Student: The target is a CP4-like integrase from Enterobacteriaceae, possibly just one domain of it, and the binder is an antibody Fv.

Target sequence: MKLNARQVDTAKPREKAYQLADGAGLYLEVVPSGSRYWRMKYRFNGKEKRMAFGVYPAVSLAQARALRNKAKKKLAEGIDPSFAKK

Starting design: VH: EVKLQESGGGLVQPGGSMKLSCVASGFTFTSSWMSWVRQSPEKGLEWVAEIQNLFLDYATHYAESVKGKFIISRDDSKSRLYLQMNSLRAEDTGIYYCVLRGFEHYDDYYWGQGTSVTVSS VL: DIQLTQSPAFMAASPGEKVTITCSVSSSISTGSLHWYQQKSETSPKPWIYGASFLASGVPVRFSGSGSGTSYSLTISSMEAEDAATYYCQQAGSTPYTFGGGTKLEIK

A model of the two together, with the target as the first chain:
Amino acid sequence: MKLNARQVDTAKPREKAYQLADGAGLYLEVVPSGSRYWRMKYRFNGKEKRMAFGVYPAVSLAQARALRNKAKKKLAEGIDPSFAKK
Amino acid sequence: EVKLQESGGGLVQPGGSMKLSCVASGFTFTSSWMSWVRQSPEKGLEWVAEIQNLFLDYATHYAESVKGKFIISRDDSKSRLYLQMNSLRAEDTGIYYCVLRGFEHYDDYYWGQGTSVTVSS
Amino acid sequence: DIQLTQSPAFMAASPGEKVTITCSVSSSISTGSLHWYQQKSETSPKPWIYGASFLASGVPVRFSGSGSGTSYSLTISSMEAEDAATYYCQQAGSTPYTFGGGTKLEIK
């Protein structure tokens, strides 16, 4: 279920993109180029959606988890966390 | 068809100020990280500043050469990126590019055409 | 700060010739952080190779990239006139992001 920092740091690219789950919709997507994206899969108004927070290592595992928790709070309030209101 | 269009460049005297703008269309601006990159014959390409997305609380980073002089900002409601440049010097002369780093697809980088800034007496 | 040193600064190649441009990085970086750009006169830089070895959309297959850690290269298997340009490497893994000094490639 949960990633550790070593798994994130040592994830190697493969021929196709693949995903390493951390739970509650958060995952690291490792693409063939070697980029590692923090993404979150969630449901809103009956539709499956996903959003991207940024890239590892600029966004750490700890930061990605904090971002997931903020997104979950917005979802519990009925707000799409991908919506920017400013 | 992603479009980035810079504006606001021109001639300015040393010590002066200038504000650059970049308008984006054809892409999801709000989830993107944005940067300014400049280019001069003497220094080549030089990253200037980055501003991250809403999720990261619009965190900013600056090249040491412009820290304290330049302020990057964004207005997601207008899909605009800004660079406030103060205390300009001759070494700040160059073409300034608006750069969008998207995360919707893999390795989405988009560059504008650039706006020219000349700092000269 | 991570410094990128490109070599050579200038070169000319005949049509059909193999071209190799190198990018030396002052400390080890992830391959996913190493990018190459092509720039022609009076245009903005264009993404060319990302993640050290993956061609951007529309880039001819005669281009390839390789490397890891501190040493990276861009190779043109058979030079064509349209390949004359300046090529830049970049690291985008940690701030300050940094570029190589460029390699100006001319056709003979």

Where is the site?

Tutor: It covers a set of strands, including Y37 and F53, the adjoining loops, and a helix carrying L67 and K70. HC and LC mark the antibody's heavy and light chains, numbered sequentially along each, and residues without a prefix are the target's. All structures and binding effects here are computed, and none is measured.

Student: What does LC G51→V do to the starting design?

Tutor: Predicted binding is reduced. LC G51, in CDR-L2, only grazes S33, and with valine there is no reliable pose. A branched side chain may not fit where glycine sits.

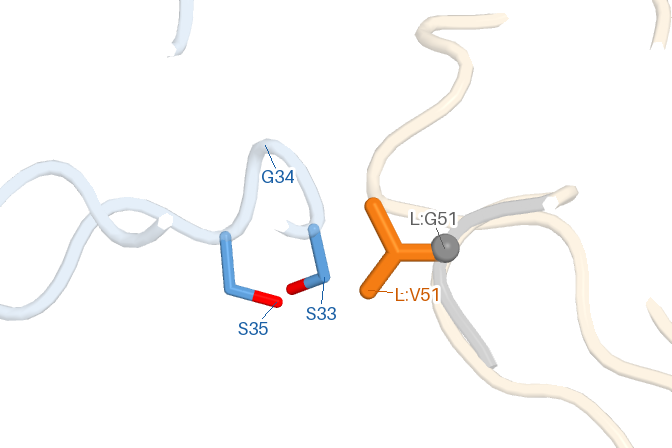
LC G51→V near S33, G34 and S35, overlaid on the earlier pose, with the old side chain gray, the new one orange and target residues blue. Only one of the repeated predictions is pictured each time, with dashes for its possible hydrogen bonds; some don't hold up in repeat predictions, and the text doesn't count them.

Student: And HC F103→V?

Tutor: Predicted affinity falls. This CDR-H3 phenylalanine lies against Y37, A52, G54 and V55, while its backbone hydrogen-bonds to R39. The variant cannot be placed with confidence, and valine is probably too short to cover that patch.

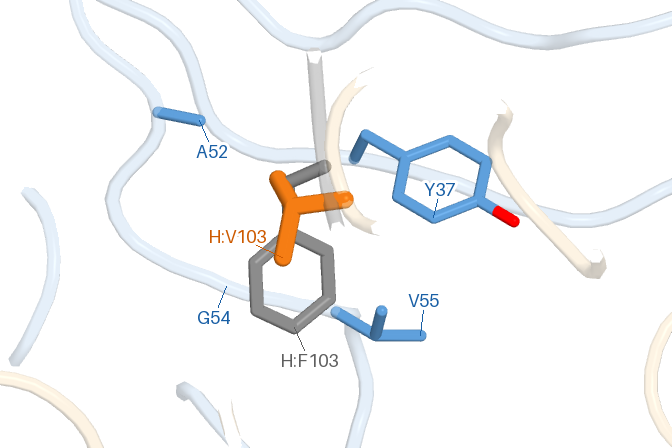
HC F103→V beside Y37, A52, G54 and V55.

Student: What about HC L56→I + HC Y106→I?

Tutor: Predicted binding is essentially unchanged. In CDR-H2, HC I56 keeps the leucine's contact with L67 but loses V59. In CDR-H3, HC Y106 rests on A17, E29 and V31 and hydrogen-bonds to E29, whereas isoleucine just brushes S33. HC D107 also loses its hydrogen bonds to S35 and Y37. The contacts don't explain why this costs so little, and the starting design stays.

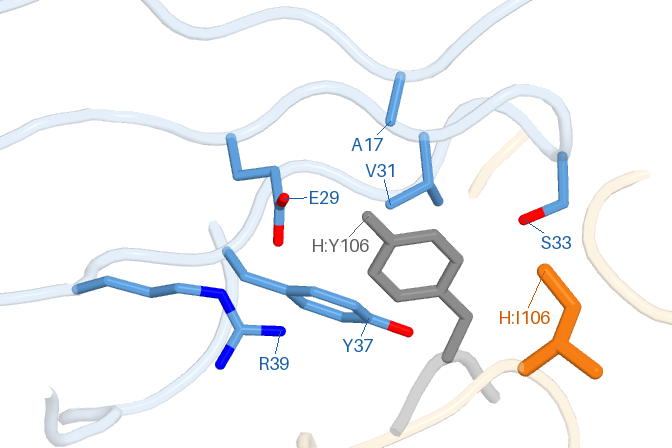
HC Y106→I with A17, E29, V31 and S33.

Student: How does HC F55→K fare?

Tutor: It ranks far lower. HC F55, in CDR-H2, nestles against M51, F53 and S82, and the lysine variant has no dependable pose. Putting a charge into this largely nonpolar spot is likely to be costly.

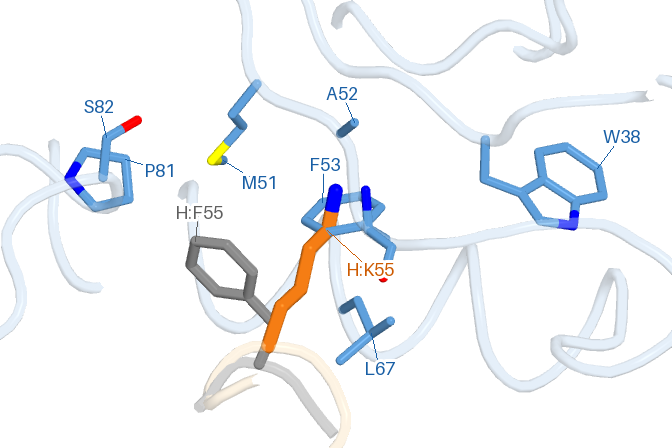
HC F55→K overlaid on the earlier pose, near M51, F53, L67 and S82.

Student: What happens with LC G51→Q?

Tutor: The predicted effect is strongly negative. The glycine's faint contact with S33 again gives way to an uncertain pose. Since both a nonpolar and a polar replacement do poorly, I infer that space or backbone shape matters more here than polarity.

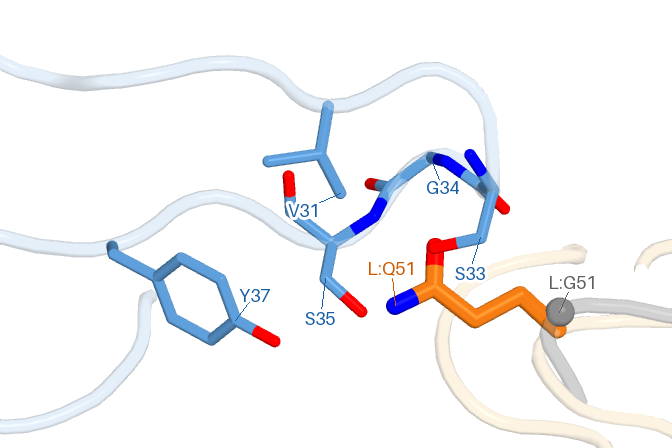
LC G51→Q overlaid on the earlier pose, near S33, G34 and S35.

Student: And HC Y106→E + LC F54→K?

Tutor: This variant ranks about level and is not kept. The glutamate lies against V31 and P32, without the tyrosine's bond to E29. In CDR-L2, LC F54 covers P32 and S33, while lysine reaches only S33. The HC D107 side-chain bond to Y37 and the LC Y50 contact with S33 disappear too. This edge of the site appears tolerant, though the two effects could offset each other.

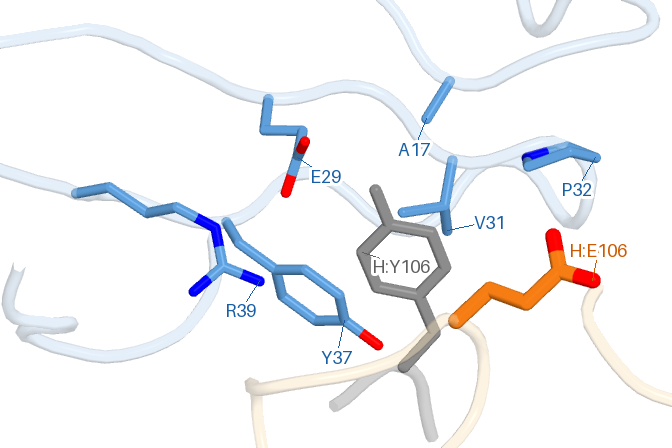
HC Y106→E with E29, V31 and P32.

Student: What does LC G93→K give?

Tutor: Predicted binding is improved, making this the best design so far. The position is in CDR-L3, and glycine and lysine alike only skim P57, so the contacts offer no explanation for the gain.

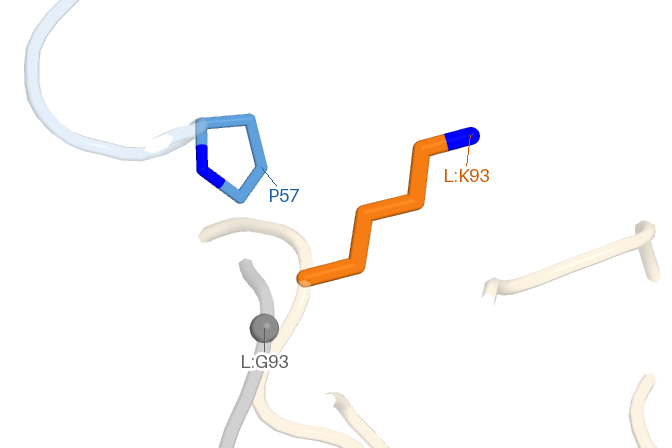
LC G93→K beside P57.

Student: With that carried forward, what about LC T31→A + LC G32→L?

Tutor: It ranks lower. In CDR-L1, the threonine lightly touches S33, and alanine has no lasting contact. The glycine grazes S33, G34 and S35, whereas leucine presses against G34 and R36, and LC F54 picks up P13. Added contact evidently doesn't guarantee a gain, and neither substitution can be blamed alone.

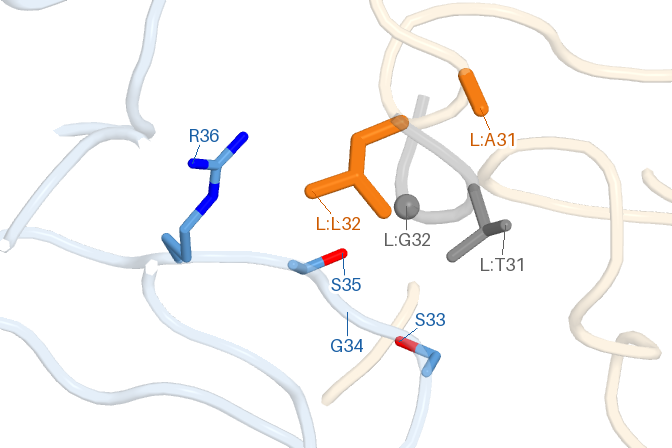
LC T31→A + LC G32→L with S33, G34, S35 and R36.

Student: How about LC Y50→G + LC G51→F?

Tutor: Predicted affinity falls sharply, and no trustworthy pose emerges. The pair removes a framework tyrosine that leans on S33 and puts a large ring in place of the neighbouring glycine. That fits the earlier results at LC G51, although losing the tyrosine may also contribute.

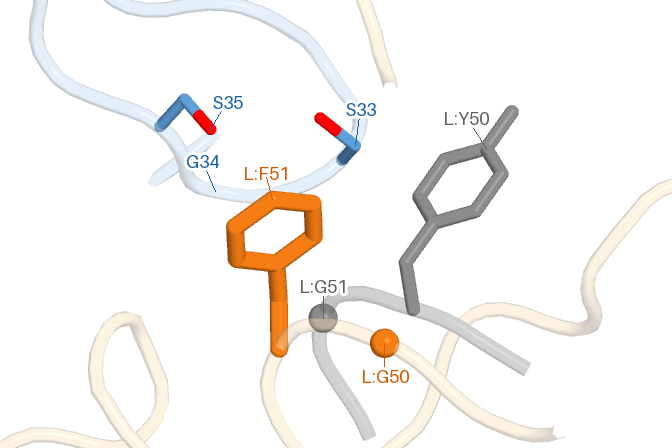
LC Y50→G + LC G51→F near S33, G34 and S35.

Student: What is the effect of HC F103→L?

Tutor: The predicted effect is negative. Leucine keeps Y37, G54 and the backbone bond to R39, but lets go of A52 and V55. Taken with valine, this suggests that being hydrophobic is not enough, and that the patch suits a broad, flat ring.

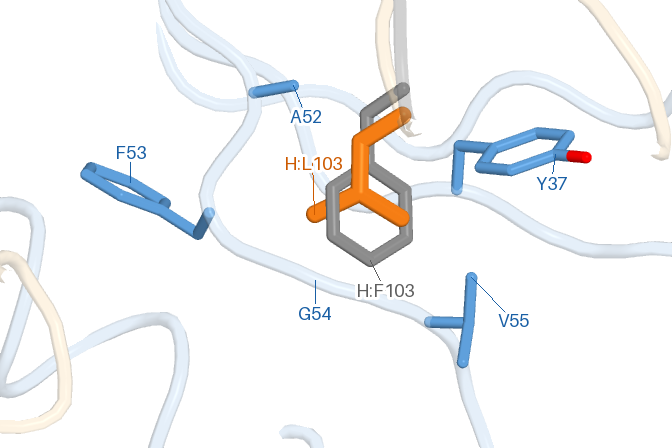
HC F103→L with Y37, A52, G54 and V55.

Student: And LC F54→L?

Tutor: Predicted binding stays about the same, so the phenylalanine remains. Like lysine earlier, leucine holds on to S33 and gives up P32. The ring's contact with that proline seems to add little.

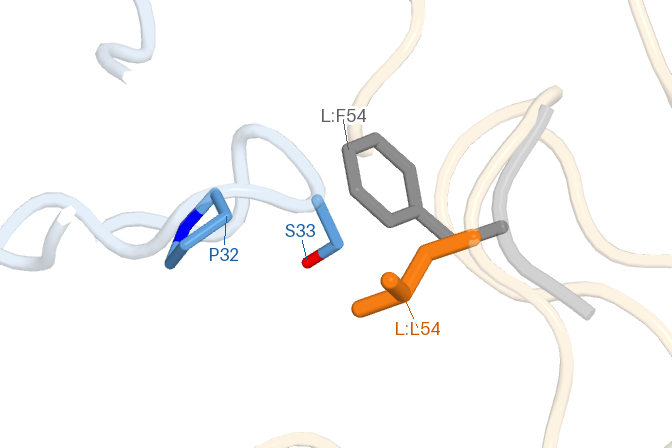
LC F54→L beside P32 and S33.

Student: What comes of HC R101→W + LC K93→V?

Tutor: The variant ranks much lower, and its pose is uncertain. Beforehand, HC R101 in CDR-H3 lies against V55, and LC K93 hardly reaches P57. Tryptophan may crowd the interface, but the pair also removes two positive charges, including the lysine that helped earlier, so the causes cannot be separated.

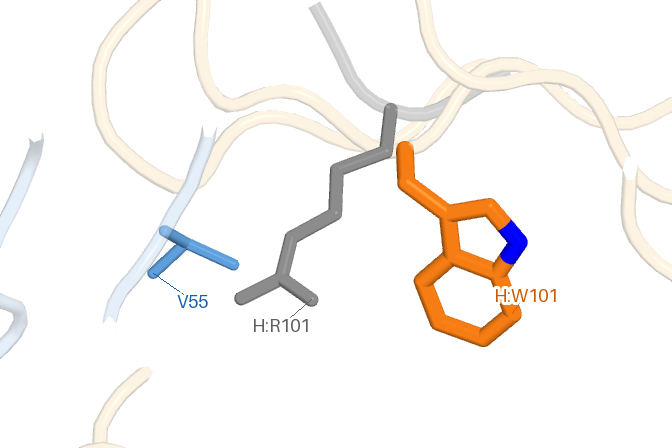
HC R101→W beside V55.

Student: How does HC F103→K + HC Y106→N do?

Tutor: Predicted binding is reduced. Lysine keeps none of the phenylalanine's contacts steadily, and asparagine only brushes V31 and Y37, without the bond to E29. HC N53 gains a hydrogen bond to the backbone of A52, while HC D107 loses its backbone bond to Y37. The earlier variants make losing HC F103 the likelier cause, though this one doesn't isolate it.

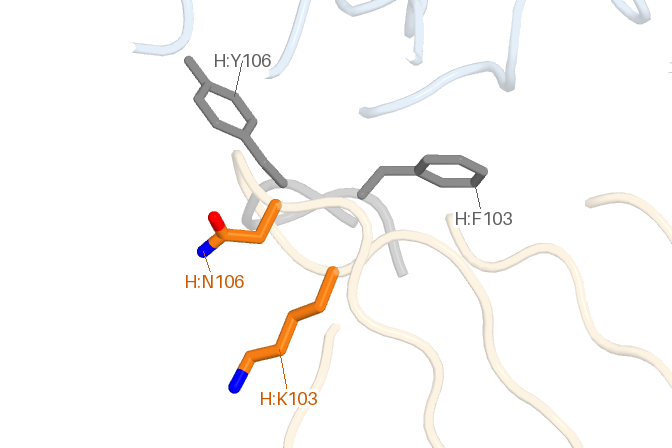
HC F103→K + HC Y106→N, with the old binder overlaid on the new pose and no target residue near enough to draw.

Student: What about LC S30→F?

Tutor: Predicted affinity rises, and this becomes the best design so far. The CDR-L1 serine hydrogen-bonds to R36, and phenylalanine trades that bond for packing against P13, G34 and R36. Proline, glycine and the flat end of arginine all make good partners for a ring, so the extra buried surface plausibly outweighs the lost bond.

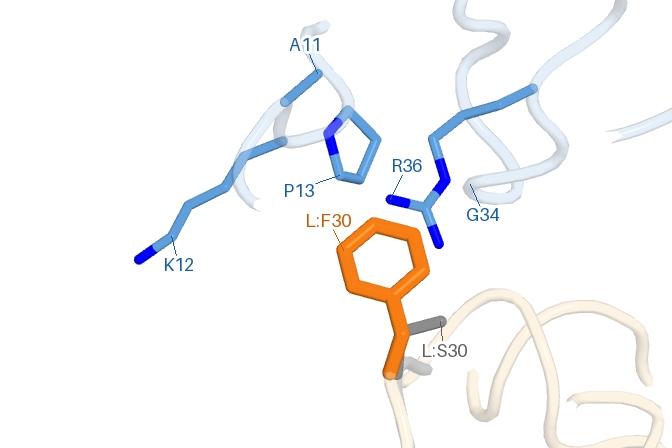
LC S30→F with P13, G34 and R36.

Student: Building on that, what does HC Y58→V do?

Tutor: It ranks lower. Neither residue makes lasting contact with the target, yet HC N53 loses its hydrogen bond to the backbone of F53, and HC L56 loses V59. The tyrosine may support CDR-H2 and so position its neighbours.

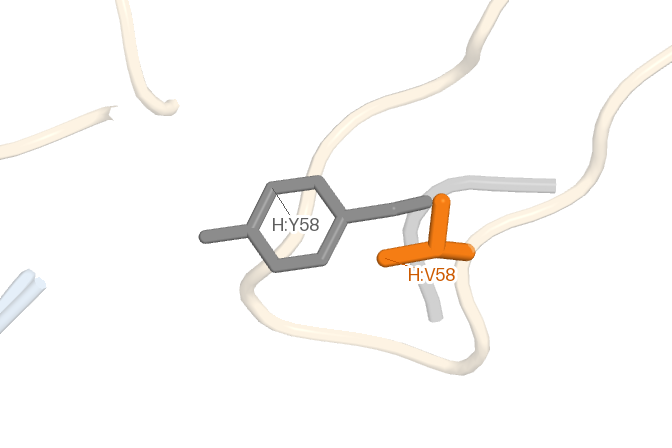
HC Y58→V, with no target residue near enough to draw.

Student: And HC F55→M + HC H105→K?

Tutor: The predicted effect is positive, and both substitutions are kept. Methionine retains F53 and exchanges M51 and S82 for L67 on the helix. It is flexible like lysine but uncharged, which may be why it suits this spot. In CDR-H3, HC K105 only skims Y37 and R39, as the histidine does. The HC N53 bond to the F53 backbone is lost here too, so that bond seems dispensable. Neither substitution can take the credit alone.

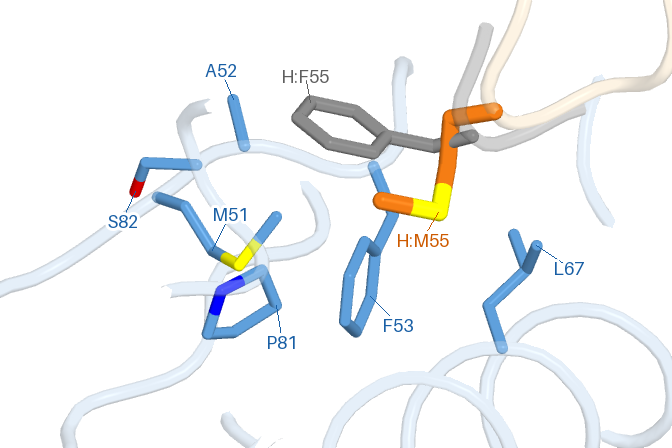
HC F55→M with M51, F53, L67 and S82.

Student: Which design is best overall?

Tutor: The one carrying LC G93→K + LC S30→F + HC F55→M + HC H105→K. It ranks far higher than the start, and its interface is predicted with confidence.

Final design: VH: EVKLQESGGGLVQPGGSMKLSCVASGFTFTSSWMSWVRQSPEKGLEWVAEIQNLMLDYATHYAESVKGKFIISRDDSKSRLYLQMNSLRAEDTGIYYCVLRGFEKYDDYYWGQGTSVTVSS VL: DIQLTQSPAFMAASPGEKVTITCSVSSSIFTGSLHWYQQKSETSPKPWIYGASFLASGVPVRFSGSGSGTSYSLTISSMEAEDAATYYCQQAKSTPYTFGGGTKLEIK

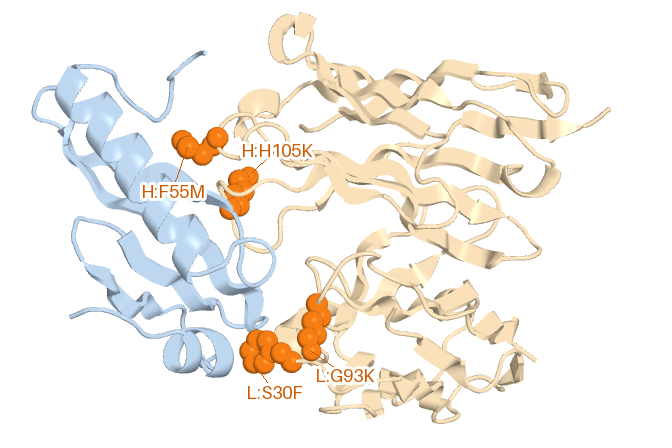
The whole final complex, with the target pale blue, the binder pale orange and the side chains that differ from the start as orange spheres.

Student: So what does this target want from a binder?

Tutor: The predictions favor an aromatic ring at HC 103, covering Y37, A52, G54 and V55, and another at LC 30, against P13, G34 and R36. They favor an uncharged, hydrophobic side chain at HC 55, next to F53. Lysine is favored at LC 93, for unclear reasons, and is at least tolerated at HC 105.

The modelled interface also includes HC W33 on G54, V55, A58 and V59, a salt bridge from HC D57 to K70, and hydrogen bonds from HC D107 to S33, S35 and Y37, though no variant replaces those antibody residues. HC 106 and LC 54 appear more forgiving, as does isoleucine at HC 56.

The predictions argue against enlarging LC G51, shrinking HC F103, putting lysine at HC 55, or swapping HC Y58 for valine, even though that tyrosine makes no steady contact of its own.